Researcher: The target is the serine-protein kinase RsbW from Xanthobacteraceae, or possibly one domain of it.

Its sequence is: MGDGPLTDLELDIRLTNDLSQLEPLIGRLESFIEQADIPPTPAYRLELAVDEFFNNAVDHGYPDGRTGDIGVHIRRTGDRLELTFSDDGDAFDPFAAPAPNLTGTVEERPIGGLGVHLVRTLCDSFAYRREGGRNVLTLGFKLTA

The starting minibinder, 64 residues long, is: SPEERRNRELARAFWPLARRFRREHARTERQPRRFDRLAGLALGLAMSAGRGLPAALTIFRMAV

In silico complex, binder last:
Amino acid sequence: MGDGPLTDLELDIRLTNDLSQLEPLIGRLESFIEQADIPPTPAYRLELAVDEFFNNAVDHGYPDGRTGDIGVHIRRTGDRLELTFSDDGDAFDPFAAPAPNLTGTVEERPIGGLGVHLVRTLCDSFAYRREGGRNVLTLGFKLTA
Amino acid sequence: SPEERRNRELARAFWPLARRFRREHARTERQPRRFDRLAGLALGLAMSAGRGLPAALTIFRMAV
């Protein structure tokens, strides 16, 4: 009767590497957030992460111009969210990038390239692996403060 | 409520600055909805954390 799995929801989406798919993807994500009753703060964090990594895959994953396959999987289990972002683009570990240079003024810092580091500070866990010709990013978010 | 008033005042200060930033960067001309959405997320994170205008702007600039 009191079945814990009834509070566990998933979203599983496959896309091509086309920027025009970003807004529909965000719409599907926002519907999931509502249906899964995700609180506002983890919801904002999740949306930032999806935006960042989708744009990274489109901008950098397919320099030869081929059509790519991008996967977005999100699962709520109890008080945790897990985002798995995958693409079949060129191998790239975004978390291996050098730490950003934060010693300059805001105006001296380059625009862009800081989104990965922002998302890292907002996640409770993150991991990268290369598996079966795919980059696979796994991000964890706690739903409670 | 005091929290609601604080958040309205933060939003009132934040949005003109975010829109000015958007107008000044060439990428935003092709993705205006994305940058407005990112600005809203940055504002929401600052509000949720009880933080002020510098935090909202910092989050926004890192996100774009």

Where does it sit?

Modeller: On a mostly helical surface. The binder's second helix meets the target's acidic E23, E47 and D51, along with Y44 and L48. Its first helix touches target I111, and its third reaches target V106, L114 and L118. All structures and binding effects here are computed by a structure prediction model, not measured.

Researcher: Binder S48, in the second helix, hydrogen-bonds to target T41. What does S48K do?

Modeller: It is predicted to weaken binding greatly, and the binder can no longer be placed reliably. A long, charged lysine probably cannot reproduce the close fit of serine's small hydroxyl. The starting design remains our reference, meaning the best so far.

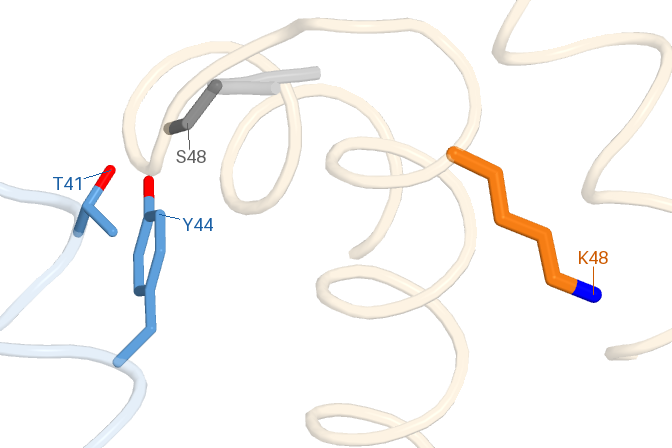
S48K overlaid on the earlier pose, with the old side chain gray, the new one orange, and target T41 and Y44 blue. Here and below, any dashes link polar atoms that lie close in one sampled model; some don't hold up in repeat predictions, and the text doesn't count them.

Researcher: One turn back, binder G44 only grazes target Y44. How about G44K?

Modeller: Predicted affinity increases, and this design becomes the reference. The lysine rests against target Y44, and binder S48 gains packing with target T41. Lysine's hydrocarbon stem likely covers aromatic surface that glycine leaves bare.

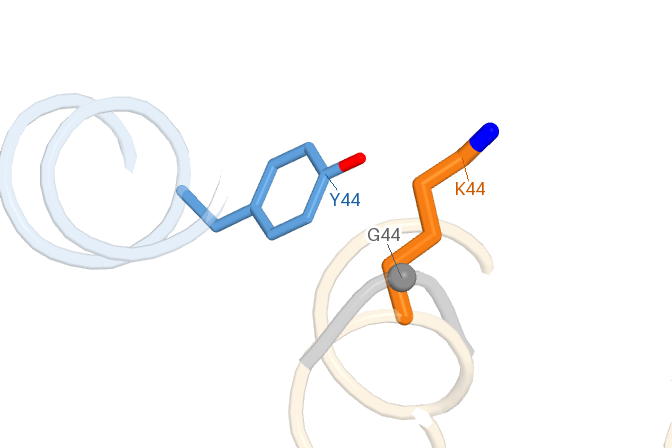
G44K beside target Y44.

Researcher: In the third helix, binder R61 hydrogen-bonds to the backbone of target V106 and lies against V106 and I111. What happens with R61V?

Modeller: Predicted affinity is essentially unchanged, so the reference stays. Valine makes no lasting target contact, which suggests that the arginine's interactions add little.

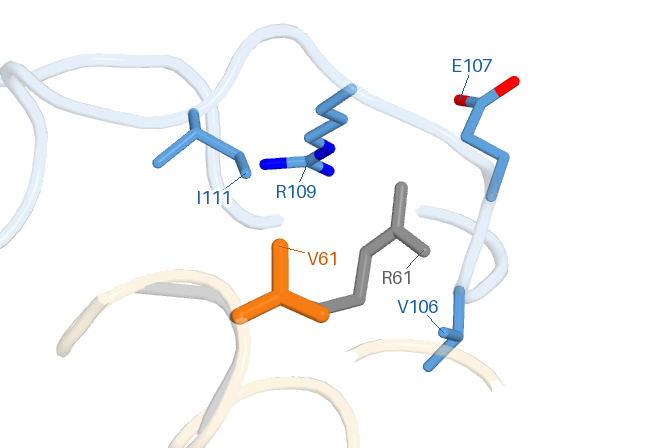
R61V with target V106, E107, R109 and I111.

Researcher: Binder K44 leans on target Y44. What about K44L?

Modeller: That design is expected to be a much weaker binder, with no dependable binding arrangement. Hydrophobicity alone seems insufficient here: branched leucine may fit less well than a slender, flexible lysine, and it lacks the charge.

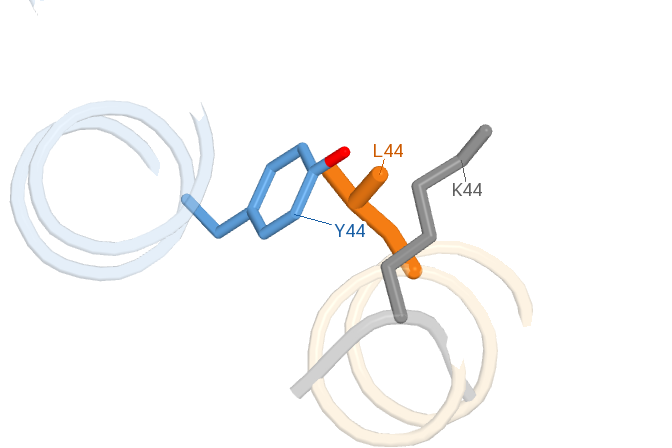
K44L superimposed on the earlier pose, next to target Y44.

Researcher: Binder R30, early in the second helix, has no consistent target partner. Does R30Q matter?

Modeller: It is predicted to leave binding about the same. Glutamine finds no partner either, as might be expected for an exchange of polar residues at the periphery. The reference keeps arginine.

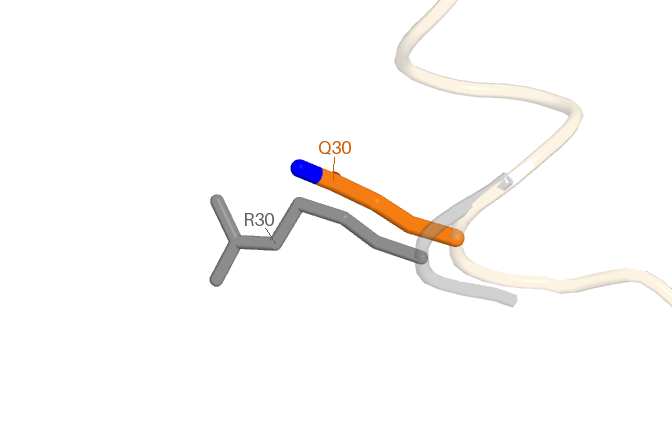
R30Q, with no target residue close enough to draw.

Researcher: Its neighbour Q31 lightly brushes target L19 and N55. And Q31W?

Modeller: Predicted affinity decreases sharply. Tryptophan only skims target L19. Binder R61 gains a hydrogen bond to the backbone of target R109, but binder L41 loses its packing with target L48. The bulky ring may disturb how the helix sits, though these changes hardly explain so large a loss.

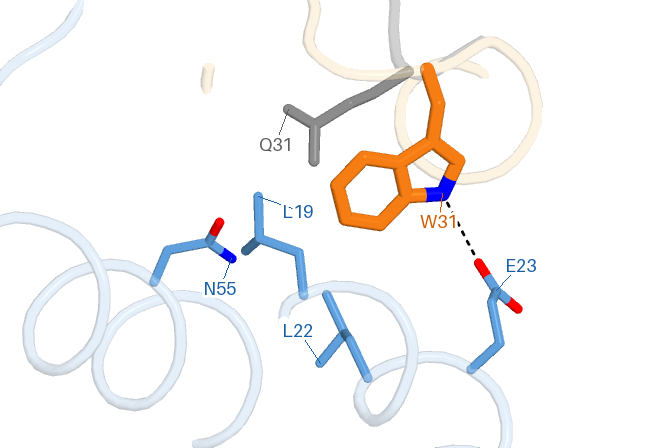
Q31W among target L19, L22, E23 and N55.

Researcher: Binder R37, in the second helix, forms salt bridges with target E23, E47 and D51 and touches I26. What does R37M give?

Modeller: A design expected to be a far weaker binder, whose position on the target is uncertain. Methionine is long but nonpolar, which plausibly suits this acidic patch poorly.

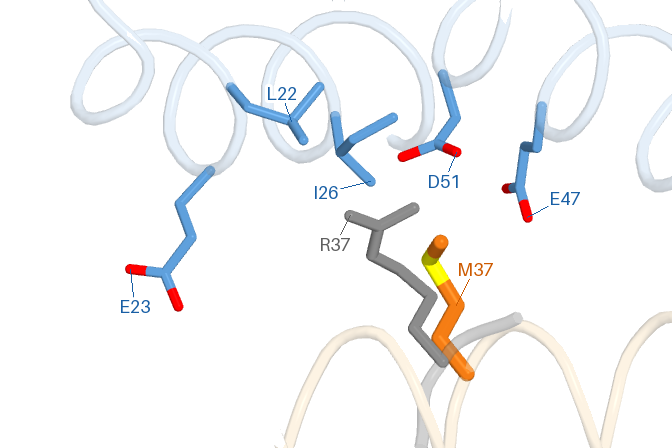
R37M with target L22, E23, I26, E47 and D51.

Researcher: Back to binder R61, with its hydrogen bond to target V106 and packing against V106 and I111. How does R61I fare?

Modeller: Predicted affinity holds about level, and the mutation is not kept. Isoleucine still touches target V106, while binder S48 loses its packing with target T41. As with valine, the arginine's hydrogen bond appears dispensable.

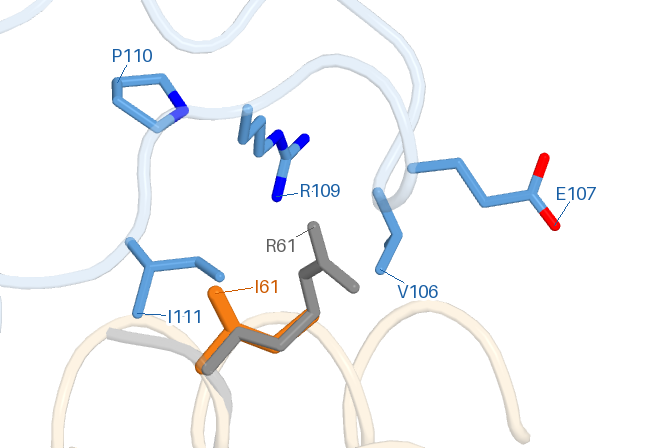
R61I near target V106, E107, R109, P110 and I111.

Researcher: What if binder K44, lying against target Y44, takes the mutation K44W?

Modeller: This is predicted to weaken binding severely, and no trustworthy placement emerges. Since leucine fares similarly, the position may need lysine's flexibility or charged tip more than hydrophobic bulk.

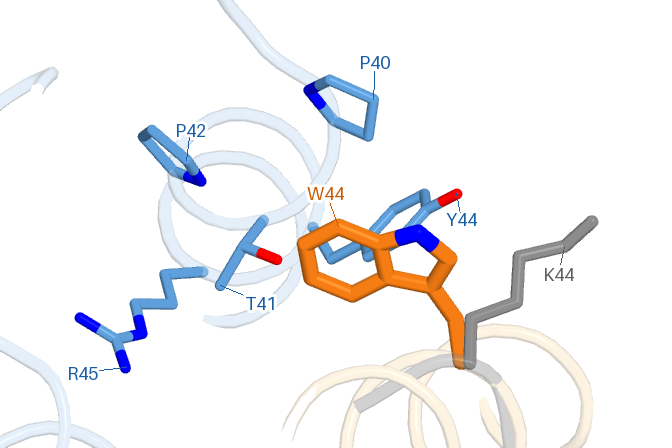
K44W laid onto the earlier pose, with target P40, T41, P42, Y44 and R45.

Researcher: Binder A49, late in the second helix, makes no regular contact with the target. What comes of A49E?

Modeller: The design is expected to be a stronger binder and becomes the reference, carrying G44K too. The glutamate forms a salt bridge with target R45. Binder L45 gains packing with target R45 and L122, although binder S48 loses packing with target T41. Pairing opposite charges probably secures this end of the helix.

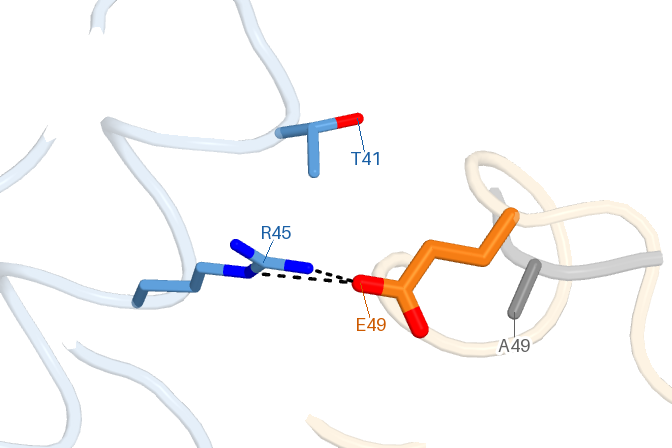
A49E with target T41 and R45.

Researcher: Binder L45 now sits against target Y44, R45 and L122. What about L45D?

Modeller: Predicted affinity decreases. Aspartate makes a salt bridge with target R45 but gives up Y44 and L122. Elsewhere, binder R37 loses its bridge to target E23, binder I59 leaves target L118, and binder M62 loses its backbone hydrogen bond to target G115. The new charge pair apparently cannot replace leucine's nonpolar packing.

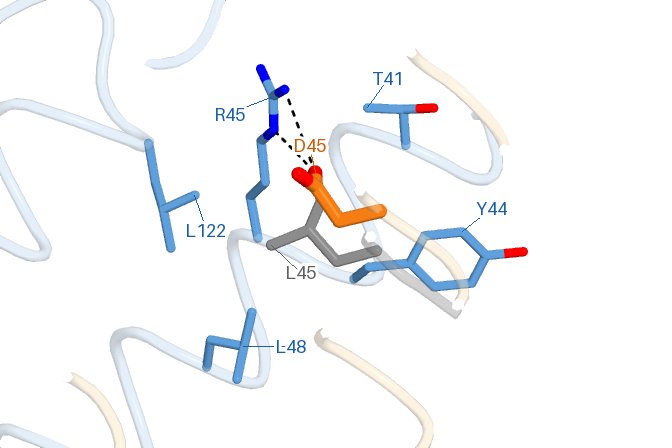
L45D amid target T41, Y44, R45, L48 and L122.

Researcher: Binder M62, in the third helix, has that backbone bond and touches target L114, H117 and L118. What does M62E do?

Modeller: It is predicted to make little difference to binding, so methionine stays. Glutamate keeps target H117 and L118 but loses L114 and the backbone bond, and binder L45 parts from target L122. Its stem may supply enough of methionine's packing.

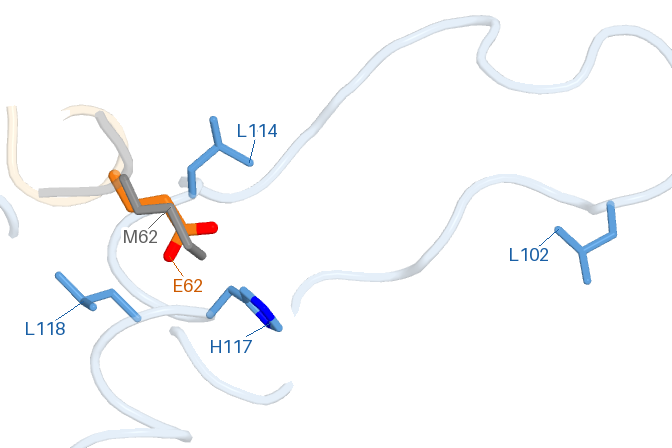
M62E with target L102, L114, H117 and L118.

Researcher: Binder L38, in the second helix, rests against target D51. How about L38R?

Modeller: Predicted affinity decreases steeply. Arginine forms salt bridges with target D51 and E52, but the binder shifts. Binder R34 and R37 gain contacts with target N55 and L22, respectively, while losing their bridges to D51 and E23, and binder L41 comes off target Y44. The new arginine may compete with binder R34 and pull the helix out of register.

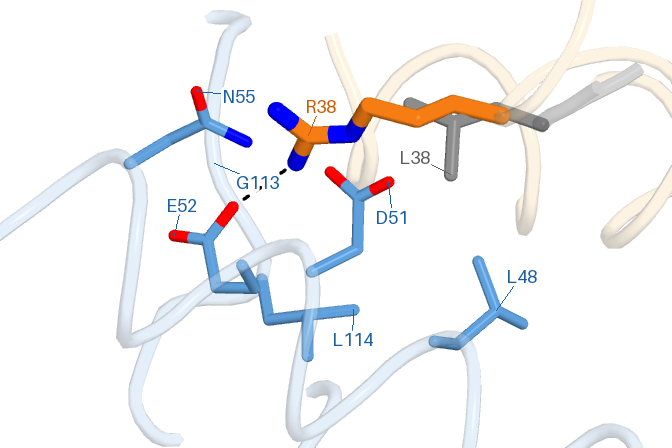
L38R with target L48, D51, E52, N55, G113 and L114.

Researcher: In the current reference, binder R30 touches target L19 and forms a salt bridge with target D59. And R30K?

Modeller: That design is expected to bind about as well, and is not adopted. Lysine holds neither contact, so, as glutamine also suggests, this position probably contributes little.

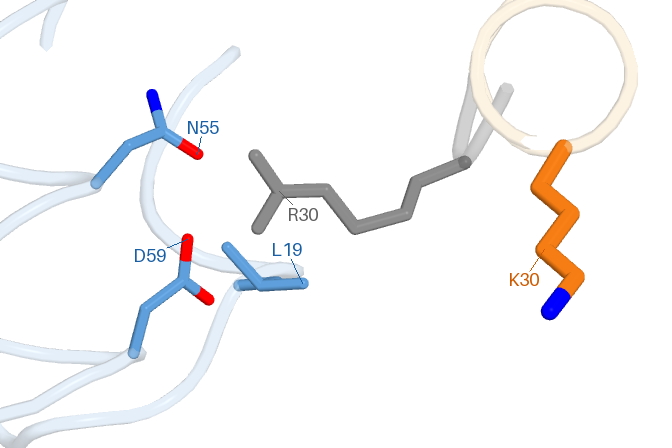
R30K near target L19, N55 and D59.

Researcher: Binder R37 still pairs with target E23, E47 and D51 and touches I26. What happens with R37H?

Modeller: Predicted affinity stays much the same, leaving the reference in place. Histidine keeps only target I26, while binder R33 picks up a salt bridge to target E23 and binder S48 regains packing with target T41. That compensation, together with histidine's polarity, may explain why it is tolerated where methionine is not.

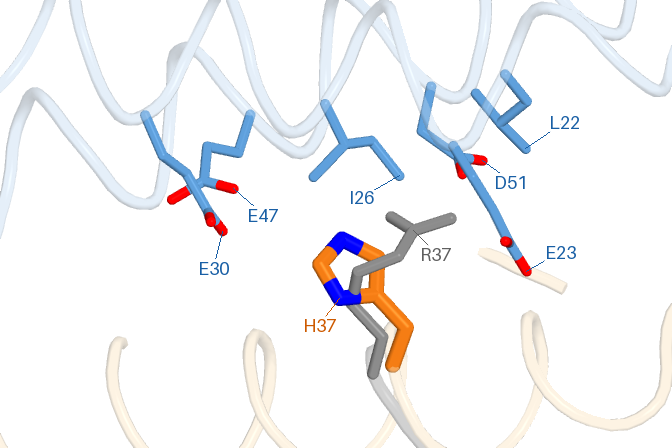
R37H with target L22, E23, I26, E30, E47 and D51.

Researcher: Binder R22, in the first helix, has no persistent target contact. What does R22I do?

Modeller: It is predicted to strengthen binding, and joins the reference. Isoleucine has no persistent contact either. However, binder F21 regains packing with target I111, binder R30 meets target S20, and the salt bridge to target E23 passes from binder R37 to R33. The effect seems indirect, perhaps through how the binder's helices settle together; the contacts do not establish a cause.

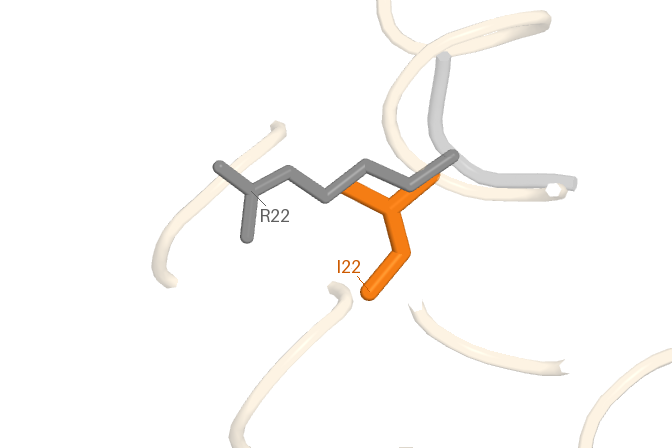
R22I, with no target residue near enough to be shown.

Researcher: Which design is best overall?

Modeller: The one combining G44K, A49E and R22I, which is expected to be a much stronger binder than the start and has a confidently predicted interface.

Its sequence is: SPEERRNRELARAFWPLARRFIREHARTERQPRRFDRLAGLALKLAMSEGRGLPAALTIFRMAV

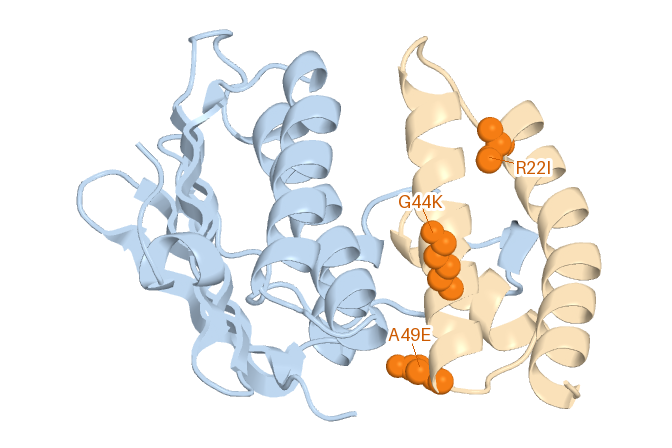
The final complex, with the target pale blue, the binder pale orange, and side chains that differ from the start as orange spheres.

Researcher: So what does this target want from a binder?

Modeller: The predictions favor an interface built around the binder's second helix. Binder R33, R34 and R37 face the target's acidic E23, E47 and D51, with histidine also acceptable at 37. Binder L41 and L45 provide nonpolar packing around target Y44, L48 and L122. The helix does best with lysine at 44 against target Y44, a small serine at 48 by target T41, and glutamate at 49 opposite target R45.

On the flanks, binder F21 and H25 cover target I111, and binder I59 and M62 cover target L118. Isoleucine is favored at binder position 22, while 30, 61 and 62 tolerate the substitutions tried.

The predictions argue against leucine or tryptophan at binder position 44, tryptophan at 31, methionine at 37 and lysine at 48. They also disfavor arginine at 38 and aspartate at 45, where new salt bridges come at the expense of existing contacts.